Scientist: The target is the DUF2187 domain-containing protein from Neobacillus piezotolerans: MAKKRAKIGDQISFTRKDCTCEGIVEIVRDSSVIVEVSKEFAERLGYDTPKTVVRHSNYSILASSETA

The starting binder is an antibody Fv: VH: EVQLVESGGGVVQPGRSLRLSCAASGFTFSDYNMHWVRQAPGKGPEWVAVITAVFNNKHSADSVKGRFTISRDNSFNTLYLQMNSLGPEDTAVYYCARDADSHRGPGFKAILGFWGQGTLVTVSS VL: QSVLTQPPSVSGAPGQRVTISCTGSSSLIGDDNTVHWYQQLPGRAPKLLIFDNNKRPSGVPDRFSGSKSGTSASLAITGLQTEDEAYYYCQSYDVFLSKVVFGGGTKVTVL

Co-folded model of the target and the binder:
């Protein structure tokens, strides 16, 4: 089953260390997206910056930034 | 029509503090990442800080980190810049800028499509 | 420190074509970012001229165009007019550092 890819600006949901997390897509790569997450989430997971990488198979799109 | 109007600039002595405001209208303020950009006399723009719409994350230039704090009040459609420990190198026109276009586009592409007219901060002994 | 480098000035006669280069590291001009361009007339705030490498906002004439290749971006102005005399700045965004960077600017002079 082909899964729709997120676009830059989309809000996505994914799981990391048993937490359901949300991110805003900043980069779309061939296999993954780079997202900004809340600083609280980043601190909880030990990230130096509020950015993380999510494979296309590992997220759901919550809200699209696509315009009419 | 999108409008951004900065205020709070003035002449201050080194070491003092100043708070800038930017009144926003003509768009849903809470949907947009908002930036401060400054321009020293005779120089190009220097990005200062951003506050993101979804998570209220704050990012700033290394030159102001620890001294300047960006914040927003979405109920009053106002962006703020708290500037502490001001020095002569902070003398500039300070601009408020809106990220992205009139629809919620890519959140972090840093496309500064709308700028205010600026407010002048002069740090002088 | 990430830097975008532009020539300090370029010039051309009315009707001619001028180009402005913008070069930087792959973290500023590469596969993971796009370049935007701003025009600044004397005494005015910068105005968005080109975004996402080559797109024009509404109201910007098609004689302004942009491109990106490798770690370099370029703004071209064809049919140069006297009102094009201004400063032009490139700008990009380093996603991983969450930093916005402007170029040093290029003064365009119309001869």
């Amino acid at each position: 089953m082909a899964k729709k890819r997120a676009k830059i600006g989309d809000q996505i949901s994914f799981t990391r260390k048993d937490c359901t997390c949300e991110g805003i897509v900043e980069i779309v790569r061939d296999s993954s997206v780079i997202v900004e997450v809340s600083k609280e989430f980043a601190e909880r997971l030990g990230y130096d910056t509020p950015k993380t990488v999510v494979r296309h198979s590992n997220y759901s799109i919550l809200a699209s930034s696509e315009t009419a | 029509e999108v409008q951004l109007v900065e205020s709070g600039g003035g002449v201050v002595q080194p070491g003092r503090s100043l708070r800038l405001s930017c009144a926003a209208s003509g768009f849903t303020f809470s949907d947009y990442n908002m930036h401060w950009v400054r321009q020293a006399p005779g120089k190009g723009p220097e990005w200062v800080a951003v506050i993101t719409a979804v998570f209220n994350n704050k990012h700033s230039a290394d030159s102001v980190k620890g001294r300047f704090t960006i914040s927003r009040d979405n109920s009053f459609n106002t962006l703020y810049l708290q500037m502490n420990s001001l020095g002569p190198e902070d003398t500039a026109v300070y601009y408020c800028a809106r990220d992205a276009d009139s629809h919620r586009g890519p959140g972090f592409k840093a496309i500064l499509g709308f700028w205010g007219q600026g407010t002048l901060v002069t740090v002088s002994s | 420190q990430s830097v975008l480098t532009q020539p300090p000035s370029v010039s051309g006669a009315p009707g001619q074509r001028v180009t402005i280069s913008c070069t930087g590291s792959s973290s500023l001009i590469g596969d993971d970012n796009t370049v935007h361009w701003y025009q600044q007339l004397p005494g005015r705030a910068p105005k968005l001229l080109i975004f996402d490498n080559n797109k024009r906002p509404s109201g910007v004439p098609d004689r302004f165009s942009g491109s990106k290749s490798g770690t370099s971006a370029s703004l071209a102005i064809t049919g140069l007019q006297t009102e094009d005399e201004a400063y032009y700045y490139c700008q990009s965004y380093d996603v991983f550092l969450s930093k916005v960077v402007f170029g040093g600017g290029t003064k365009v002079t119309v001869l």

Colleague: All structures and binding effects here are predicted by computation, not measured in a laboratory.

Scientist: Numbering each chain sequentially, with H: for heavy, L: for light and no prefix for the target, what does H:Phe55His + H:His103Gly + H:Arg104Met + L:Asp32Asn do?

Colleague: H:Phe55 in CDR-H2 covers Glu22, Gly23, Ile24, Val37 and Ser38. L:Asp32 in CDR-L1 touches Ile27 and salt-bridges Arg29, while the two CDR-H3 residues make little contact. The mutant ranks lower, with no reliable pose. Losing hydrophobic cover or the charge pair could be responsible.

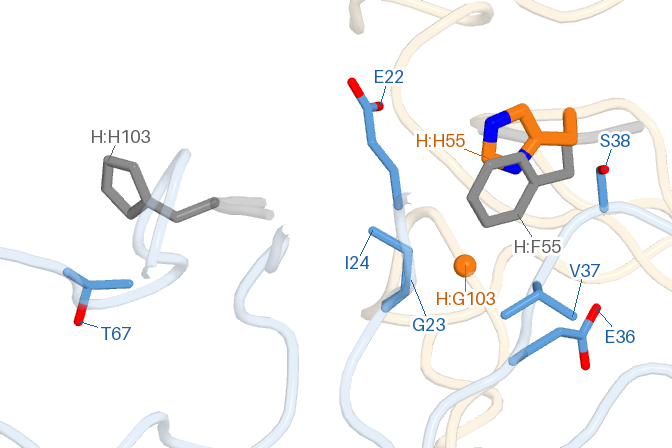
H:Phe55His and H:His103Gly, old side chains gray and new ones orange, with target residues including Ile24, Val37 and Thr67 in blue. Throughout, dashed lines are the polar contacts of just the one model drawn; the text counts only contacts that most of the models share.

Scientist: What about H:Phe55Val + H:Asn57Glu + H:Pro106Glu + L:Tyr93Ile?

Colleague: Beside H:Phe55's patch, H:Asn57 hydrogen-bonds to Glu36 and the backbone of Val37 and Lys39. H:Pro106 grazes Gly9, and L:Tyr93 hydrogen-bonds to Lys51. Predicted affinity is far lower, and the placement is uncertain. A glutamate facing Glu36 may be repelled, though any of the four could contribute.

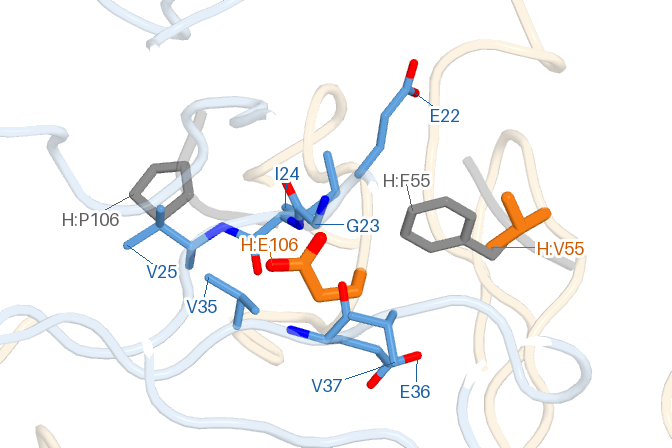
H:Phe55Val and H:Pro106Glu, with Glu22, Ile24 and Glu36.

Scientist: And L:Ser98Pro alone?

Colleague: This CDR-L3 serine hydrogen-bonds to Lys51. The mutant is far less likely to bind, by the model, which cannot place it confidently. Proline lacks the hydroxyl and may also distort the loop.

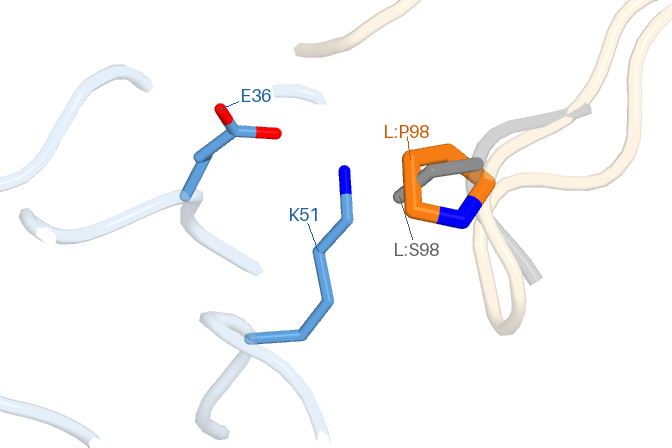
L:Ser98Pro, with Glu36 and Lys51.

Scientist: How does H:Thr52Arg + H:His59Tyr + H:Phe108Ile + L:Asp32Gly fare?

Colleague: H:Thr52 brushes Glu36, H:His59 hydrogen-bonds to it and touches Pro50, H:Phe108 lies against Glu26, and L:Asp32 pairs with Arg29. This one ranks lower and has no dependable pose. Glycine cannot keep the salt bridge, which is one possible cause among several.

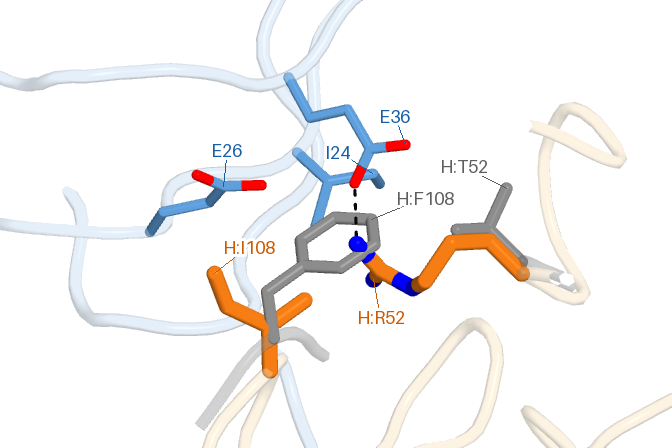
H:Phe108Ile and H:Thr52Arg, with Ile24, Glu26 and Glu36.

Scientist: What happens with L:Tyr93Gly?

Colleague: The tyrosine hydrogen-bonds to Lys51. Without it, predicted affinity is much lower and no clear binding mode emerges. Glycine removes both that bond and a ring that may support CDR-L3.

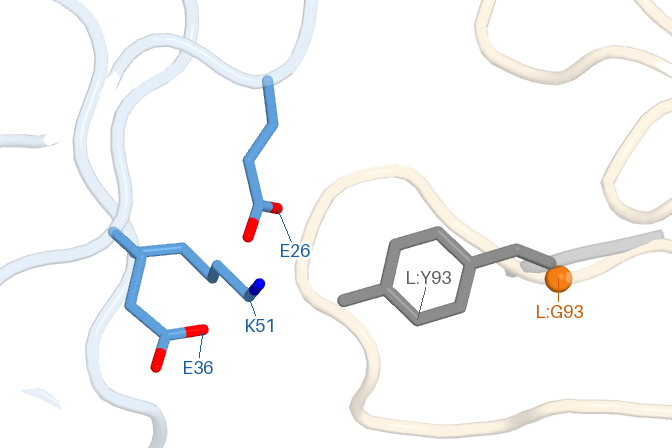
L:Tyr93Gly, with Glu26, Glu36 and Lys51.

Scientist: And H:Thr52Asp + H:His103Asn?

Colleague: H:Thr52 just reaches Glu36, and H:His103 has no steady partner. The pair ranks far lower. The geometry is unresolved, but an aspartate so near Glu36 would plausibly be repelled.

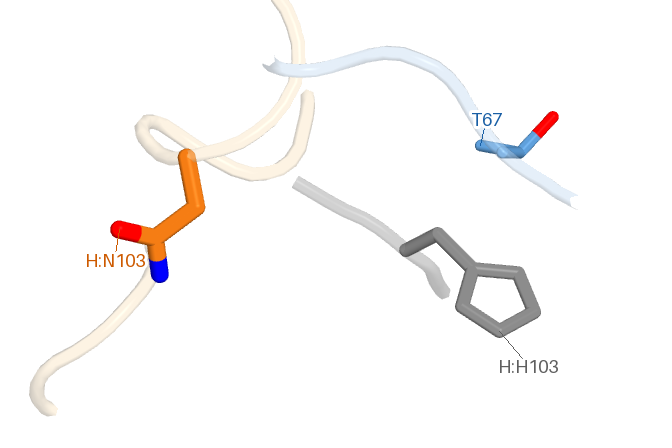
H:His103Asn, with Thr67.

Scientist: What does L:Asp32Glu do?

Colleague: The aspartate contacts Ile27 and pairs with Arg29. Predicted affinity is higher with glutamate, so this becomes the best design so far and the base for what follows. The contacts are the same and don't explain the gain, though the extra methylene may let the charges meet more comfortably.

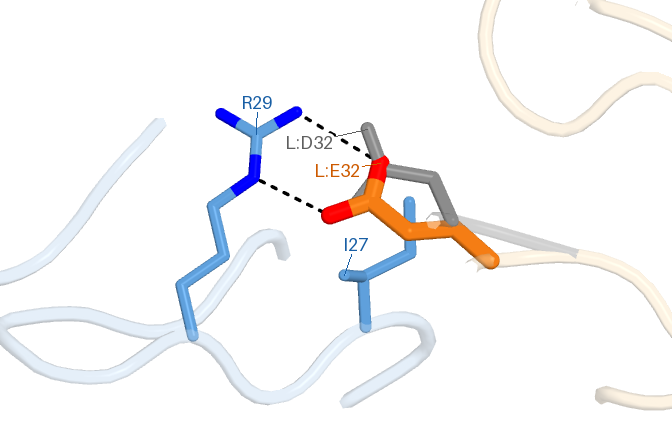
L:Asp32Glu, with Ile27 and Arg29.

Scientist: From there, what about L:Glu32Thr + L:Tyr93Phe?

Colleague: These replace the partners of Arg29 and Lys51, respectively. By the model, the mutant is less likely to bind. Threonine keeps Ile27 but loses the salt bridge, phenylalanine makes no lasting contact, and H:Phe108 loses a contact with Ile8. The missing carboxylate and hydroxyl are likely causes, but their effects can't be separated.

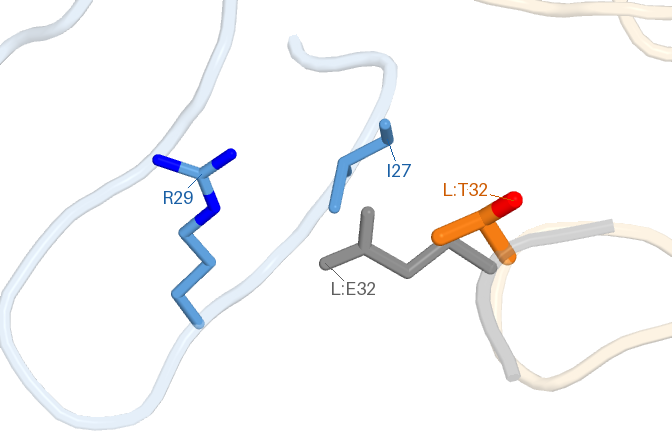
L:Glu32Thr, with Ile27 and Arg29.

Scientist: And H:Asn57Thr + L:Glu32Lys?

Colleague: H:Asn57 bonds to Glu36 and the nearby target backbone, while L:Glu32 pairs with Arg29. The result ranks much lower, without a trustworthy pose. Lysine probably repels Arg29, and threonine may be too short to replace the amide's bonds.

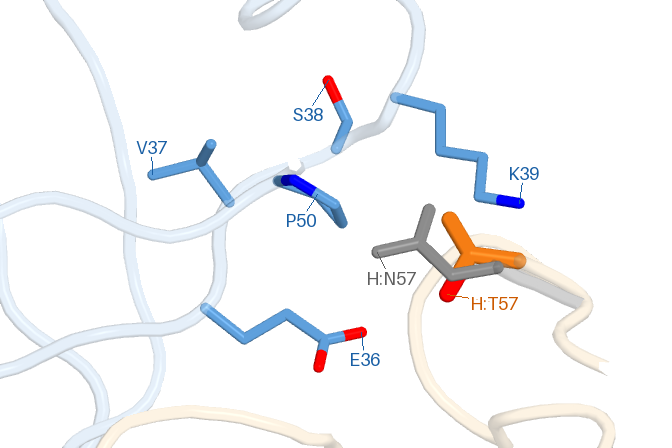
H:Asn57Thr, with Glu36, Val37 and Lys39.

Scientist: How about L:Glu32Val + L:Ser98Arg?

Colleague: The glutamate holds Arg29 and the serine holds Lys51. Predicted affinity is far lower, and the complex is poorly defined. Valine cannot form a salt bridge, and arginine may bring bulk and positive charge too close to Lys51.

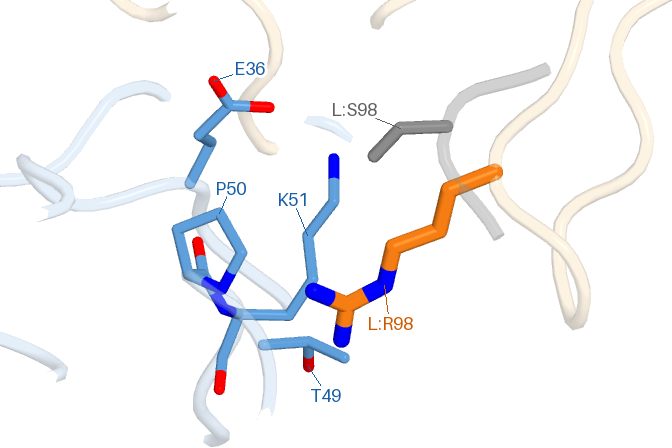
L:Ser98Arg, with Glu36, Pro50 and Lys51.

Scientist: What does H:Phe108His do by itself?

Colleague: In the best design so far, this ring rests against Ile8, Gly9 and Glu26. The mutant ranks lower. Histidine only skims Glu26 and Ile27, and H:His59 loses its bond to Glu36. The smaller, more polar ring seems to pack less well in this setting.

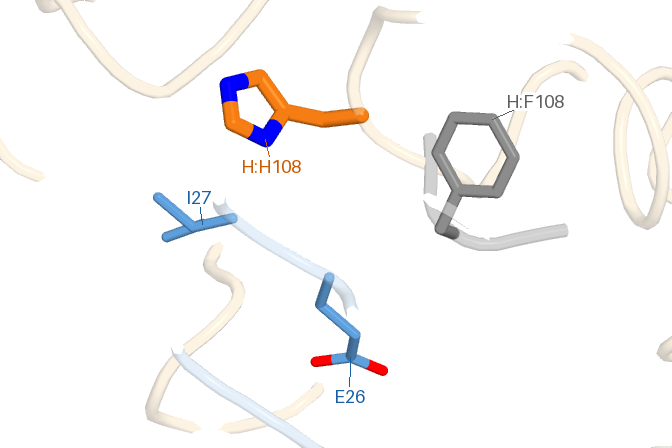
H:Phe108His, with Glu26 and Ile27.

Scientist: And H:Thr52Lys + H:His59Phe + H:Pro106Ser + H:Phe108His?

Colleague: H:Thr52 grazes Glu36, H:His59 contacts Glu36 and Pro50, H:Pro106 has no steady partner, and H:Phe108 sits as just described. This mutant ranks far higher and becomes the best design so far.

H:Lys52 salt-bridges Glu26 and Glu36, despite lying near the target's Lys51. H:Phe59 lies against Glu36 and Pro50, and H:His108 against Gly9 and Ile24. CDR-H3 also engages the target's C-terminal tail: H:Ser106 hydrogen-bonds to the Ala68 backbone, H:His103 and H:Gly105 make backbone bonds with Glu66, and H:Arg104 salt-bridges it.

Charge matching and the tail contacts probably both help, but no single substitution can take the credit. Since H:Phe108His ranks lower alone, its cost is either outweighed or changed by the others.

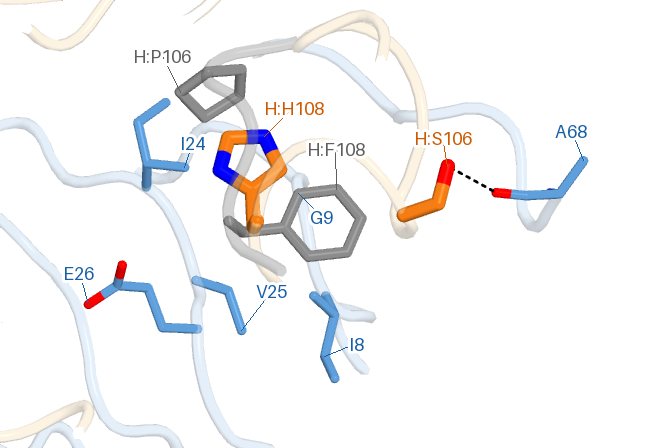
H:Phe108His and H:Pro106Ser, with Gly9, Ile24 and Ala68.

Scientist: On that design, what about H:Asn57Arg + H:His108Trp + L:Val95Glu + L:Ser98Asp?

Colleague: H:Asn57 bonds to Glu36, Val37 and Lys39, and H:His108 touches Gly9 and Ile24. L:Val95 meets Glu26 and Ile27, and both its backbone and L:Ser98 bond to Lys51. The model finds binding far less likely and offers no firm pose. The larger heavy-chain residues may crowd the site, and the new acids may be repelled by Glu26 or Glu36.

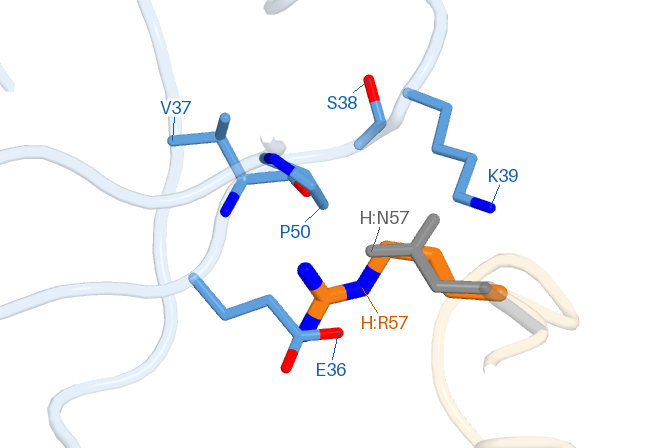
H:Asn57Arg, with Glu36, Val37 and Lys39.

Scientist: And L:Val95Pro + L:Phe96Leu?

Colleague: L:Val95 lies against Glu26 and Ile27, and L:Phe96 against Ile27 and Ile34. Predicted affinity is higher, so both substitutions carry forward. Both new residues touch Ile27, and proline keeps the backbone bond to Lys51. Elsewhere, H:Asn57 gains Pro50, H:Phe59 gains Lys51, and H:His108 trades Ile24 for Ile8, while H:Lys52 loses its bridge to Glu26 and H:Lys58 its backbone bond to Lys39. These mixed changes give no clear explanation, but proline may steady the loop in a suitable shape.

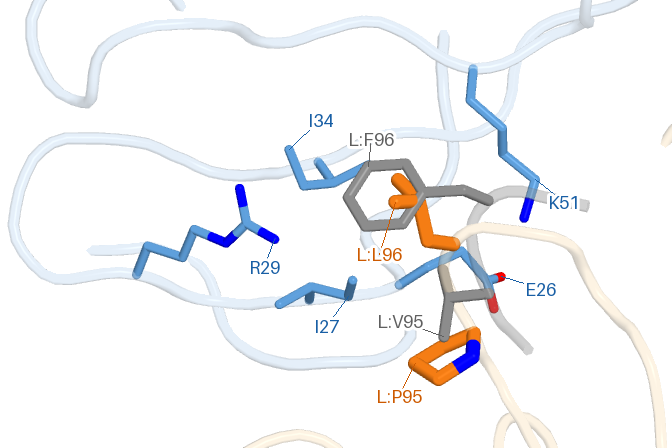
L:Val95Pro and L:Phe96Leu, with Ile27, Ile34 and Lys51.

Scientist: What comes of H:Arg104Pro + L:Tyr93Arg + L:Pro95Ser + L:Ser98Asn?

Colleague: H:Arg104 grips Glu66, Thr67 and Ala68. L:Tyr93 now only brushes Glu26, while L:Pro95 and L:Ser98 bond to Lys51. The mutant ranks far lower and cannot be placed reliably. Proline would give up the Glu66 salt bridge, and the light-chain changes may disturb the fit around Lys51.

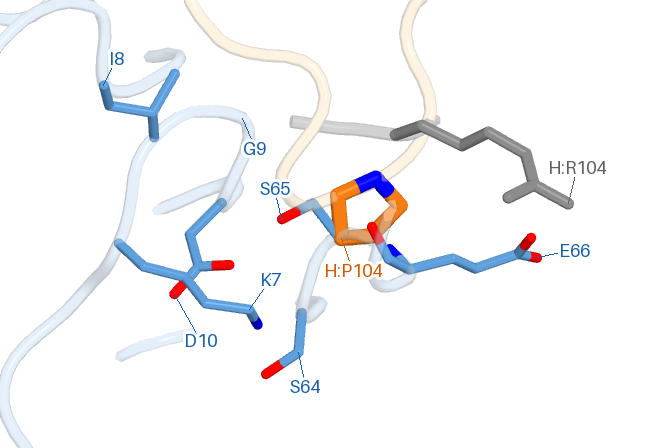
H:Arg104Pro, with Gly9, Ser65 and Glu66.

Scientist: How does H:Lys52Ile + H:His103Arg do?

Colleague: H:Lys52 pairs with Glu36, and H:His103 bonds backbone to backbone with Glu66. Predicted affinity is much lower, with no settled pose. Arginine could in principle keep a backbone bond, so the lost lysine charge is the likelier cause, though it isn't isolated.

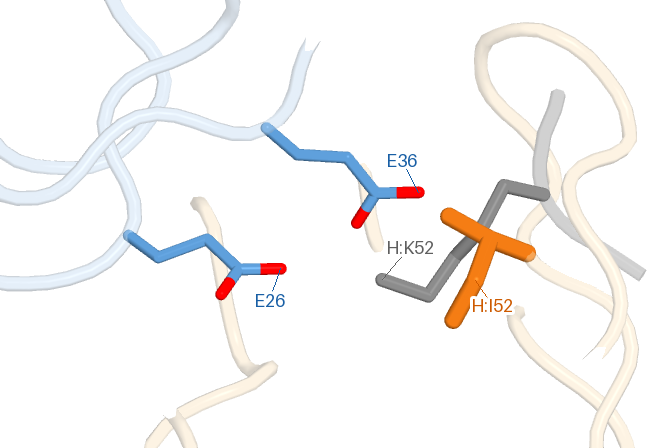
H:Lys52Ile, with Glu26 and Glu36.

Scientist: And H:Phe55Leu + H:Phe59Leu + H:Arg104Phe + H:His108Thr?

Colleague: H:Phe55 covers Gly23, Val37 and Ser38, and H:Phe59 covers Glu36, Pro50 and Lys51. H:Arg104 holds the tail, while H:His108 touches Ile8 and Gly9 and hydrogen-bonds to Glu26. By the model, this mutant is far less likely to bind, and its contacts are uncertain. Losing flat rings and a salt bridge together probably weakens several patches at once.

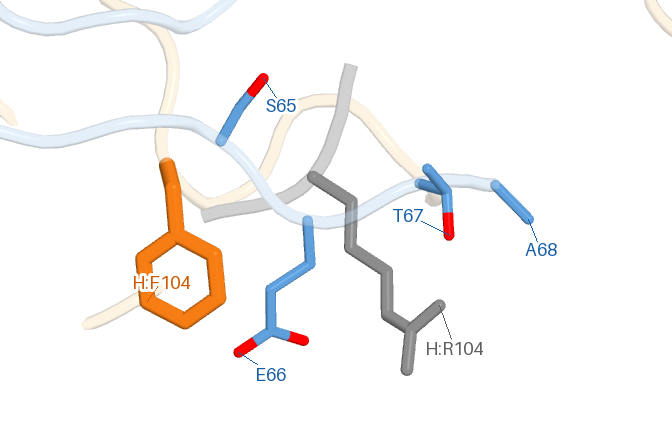
H:Arg104Phe, with Glu66, Thr67 and Ala68.

Scientist: Which design is best overall?

Colleague: It carries H:Thr52Lys + H:His59Phe + H:Pro106Ser + H:Phe108His + L:Asp32Glu + L:Val95Pro + L:Phe96Leu, ranks far higher than the start, and has a confidently predicted interface: VH: EVQLVESGGGVVQPGRSLRLSCAASGFTFSDYNMHWVRQAPGKGPEWVAVIKAVFNNKFSADSVKGRFTISRDNSFNTLYLQMNSLGPEDTAVYYCARDADSHRGSGHKAILGFWGQGTLVTVSS VL: QSVLTQPPSVSGAPGQRVTISCTGSSSLIGDENTVHWYQQLPGRAPKLLIFDNNKRPSGVPDRFSGSKSGTSASLAITGLQTEDEAYYYCQSYDPLLSKVVFGGGTKVTVL

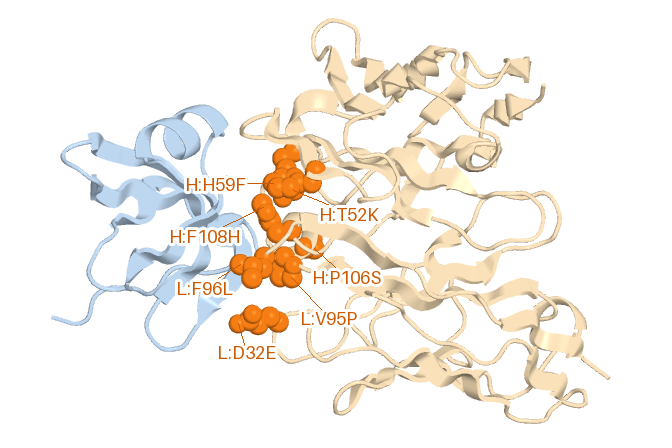
The final complex, with the target pale blue, the binder pale orange and side chains that differ from the start as orange spheres.

Scientist: So what does this target want from a binder?

Colleague: The predictions favor matched charges: L:Glu32 for Arg29, H:Lys52 for Glu36 and H:Arg104 for Glu66. They favor small hydrogen-bonding side chains at H:Asn57 for Glu36 and the adjacent backbone, L:Ser98 for Lys51, and H:Ser106 for the tail. Packing comes from rings at H:Phe55, H:Phe59 and H:His108, with H:Val54 on Ile24 and nonpolar L:Pro95 and L:Leu96 on Ile27.

They disfavor acids near Glu36, losing the negative charge facing Arg29, replacing L:Ser98 and stripping L:Tyr93 to glycine. Most of these preferences are inferred from combined substitutions, so they are best read as features that work together.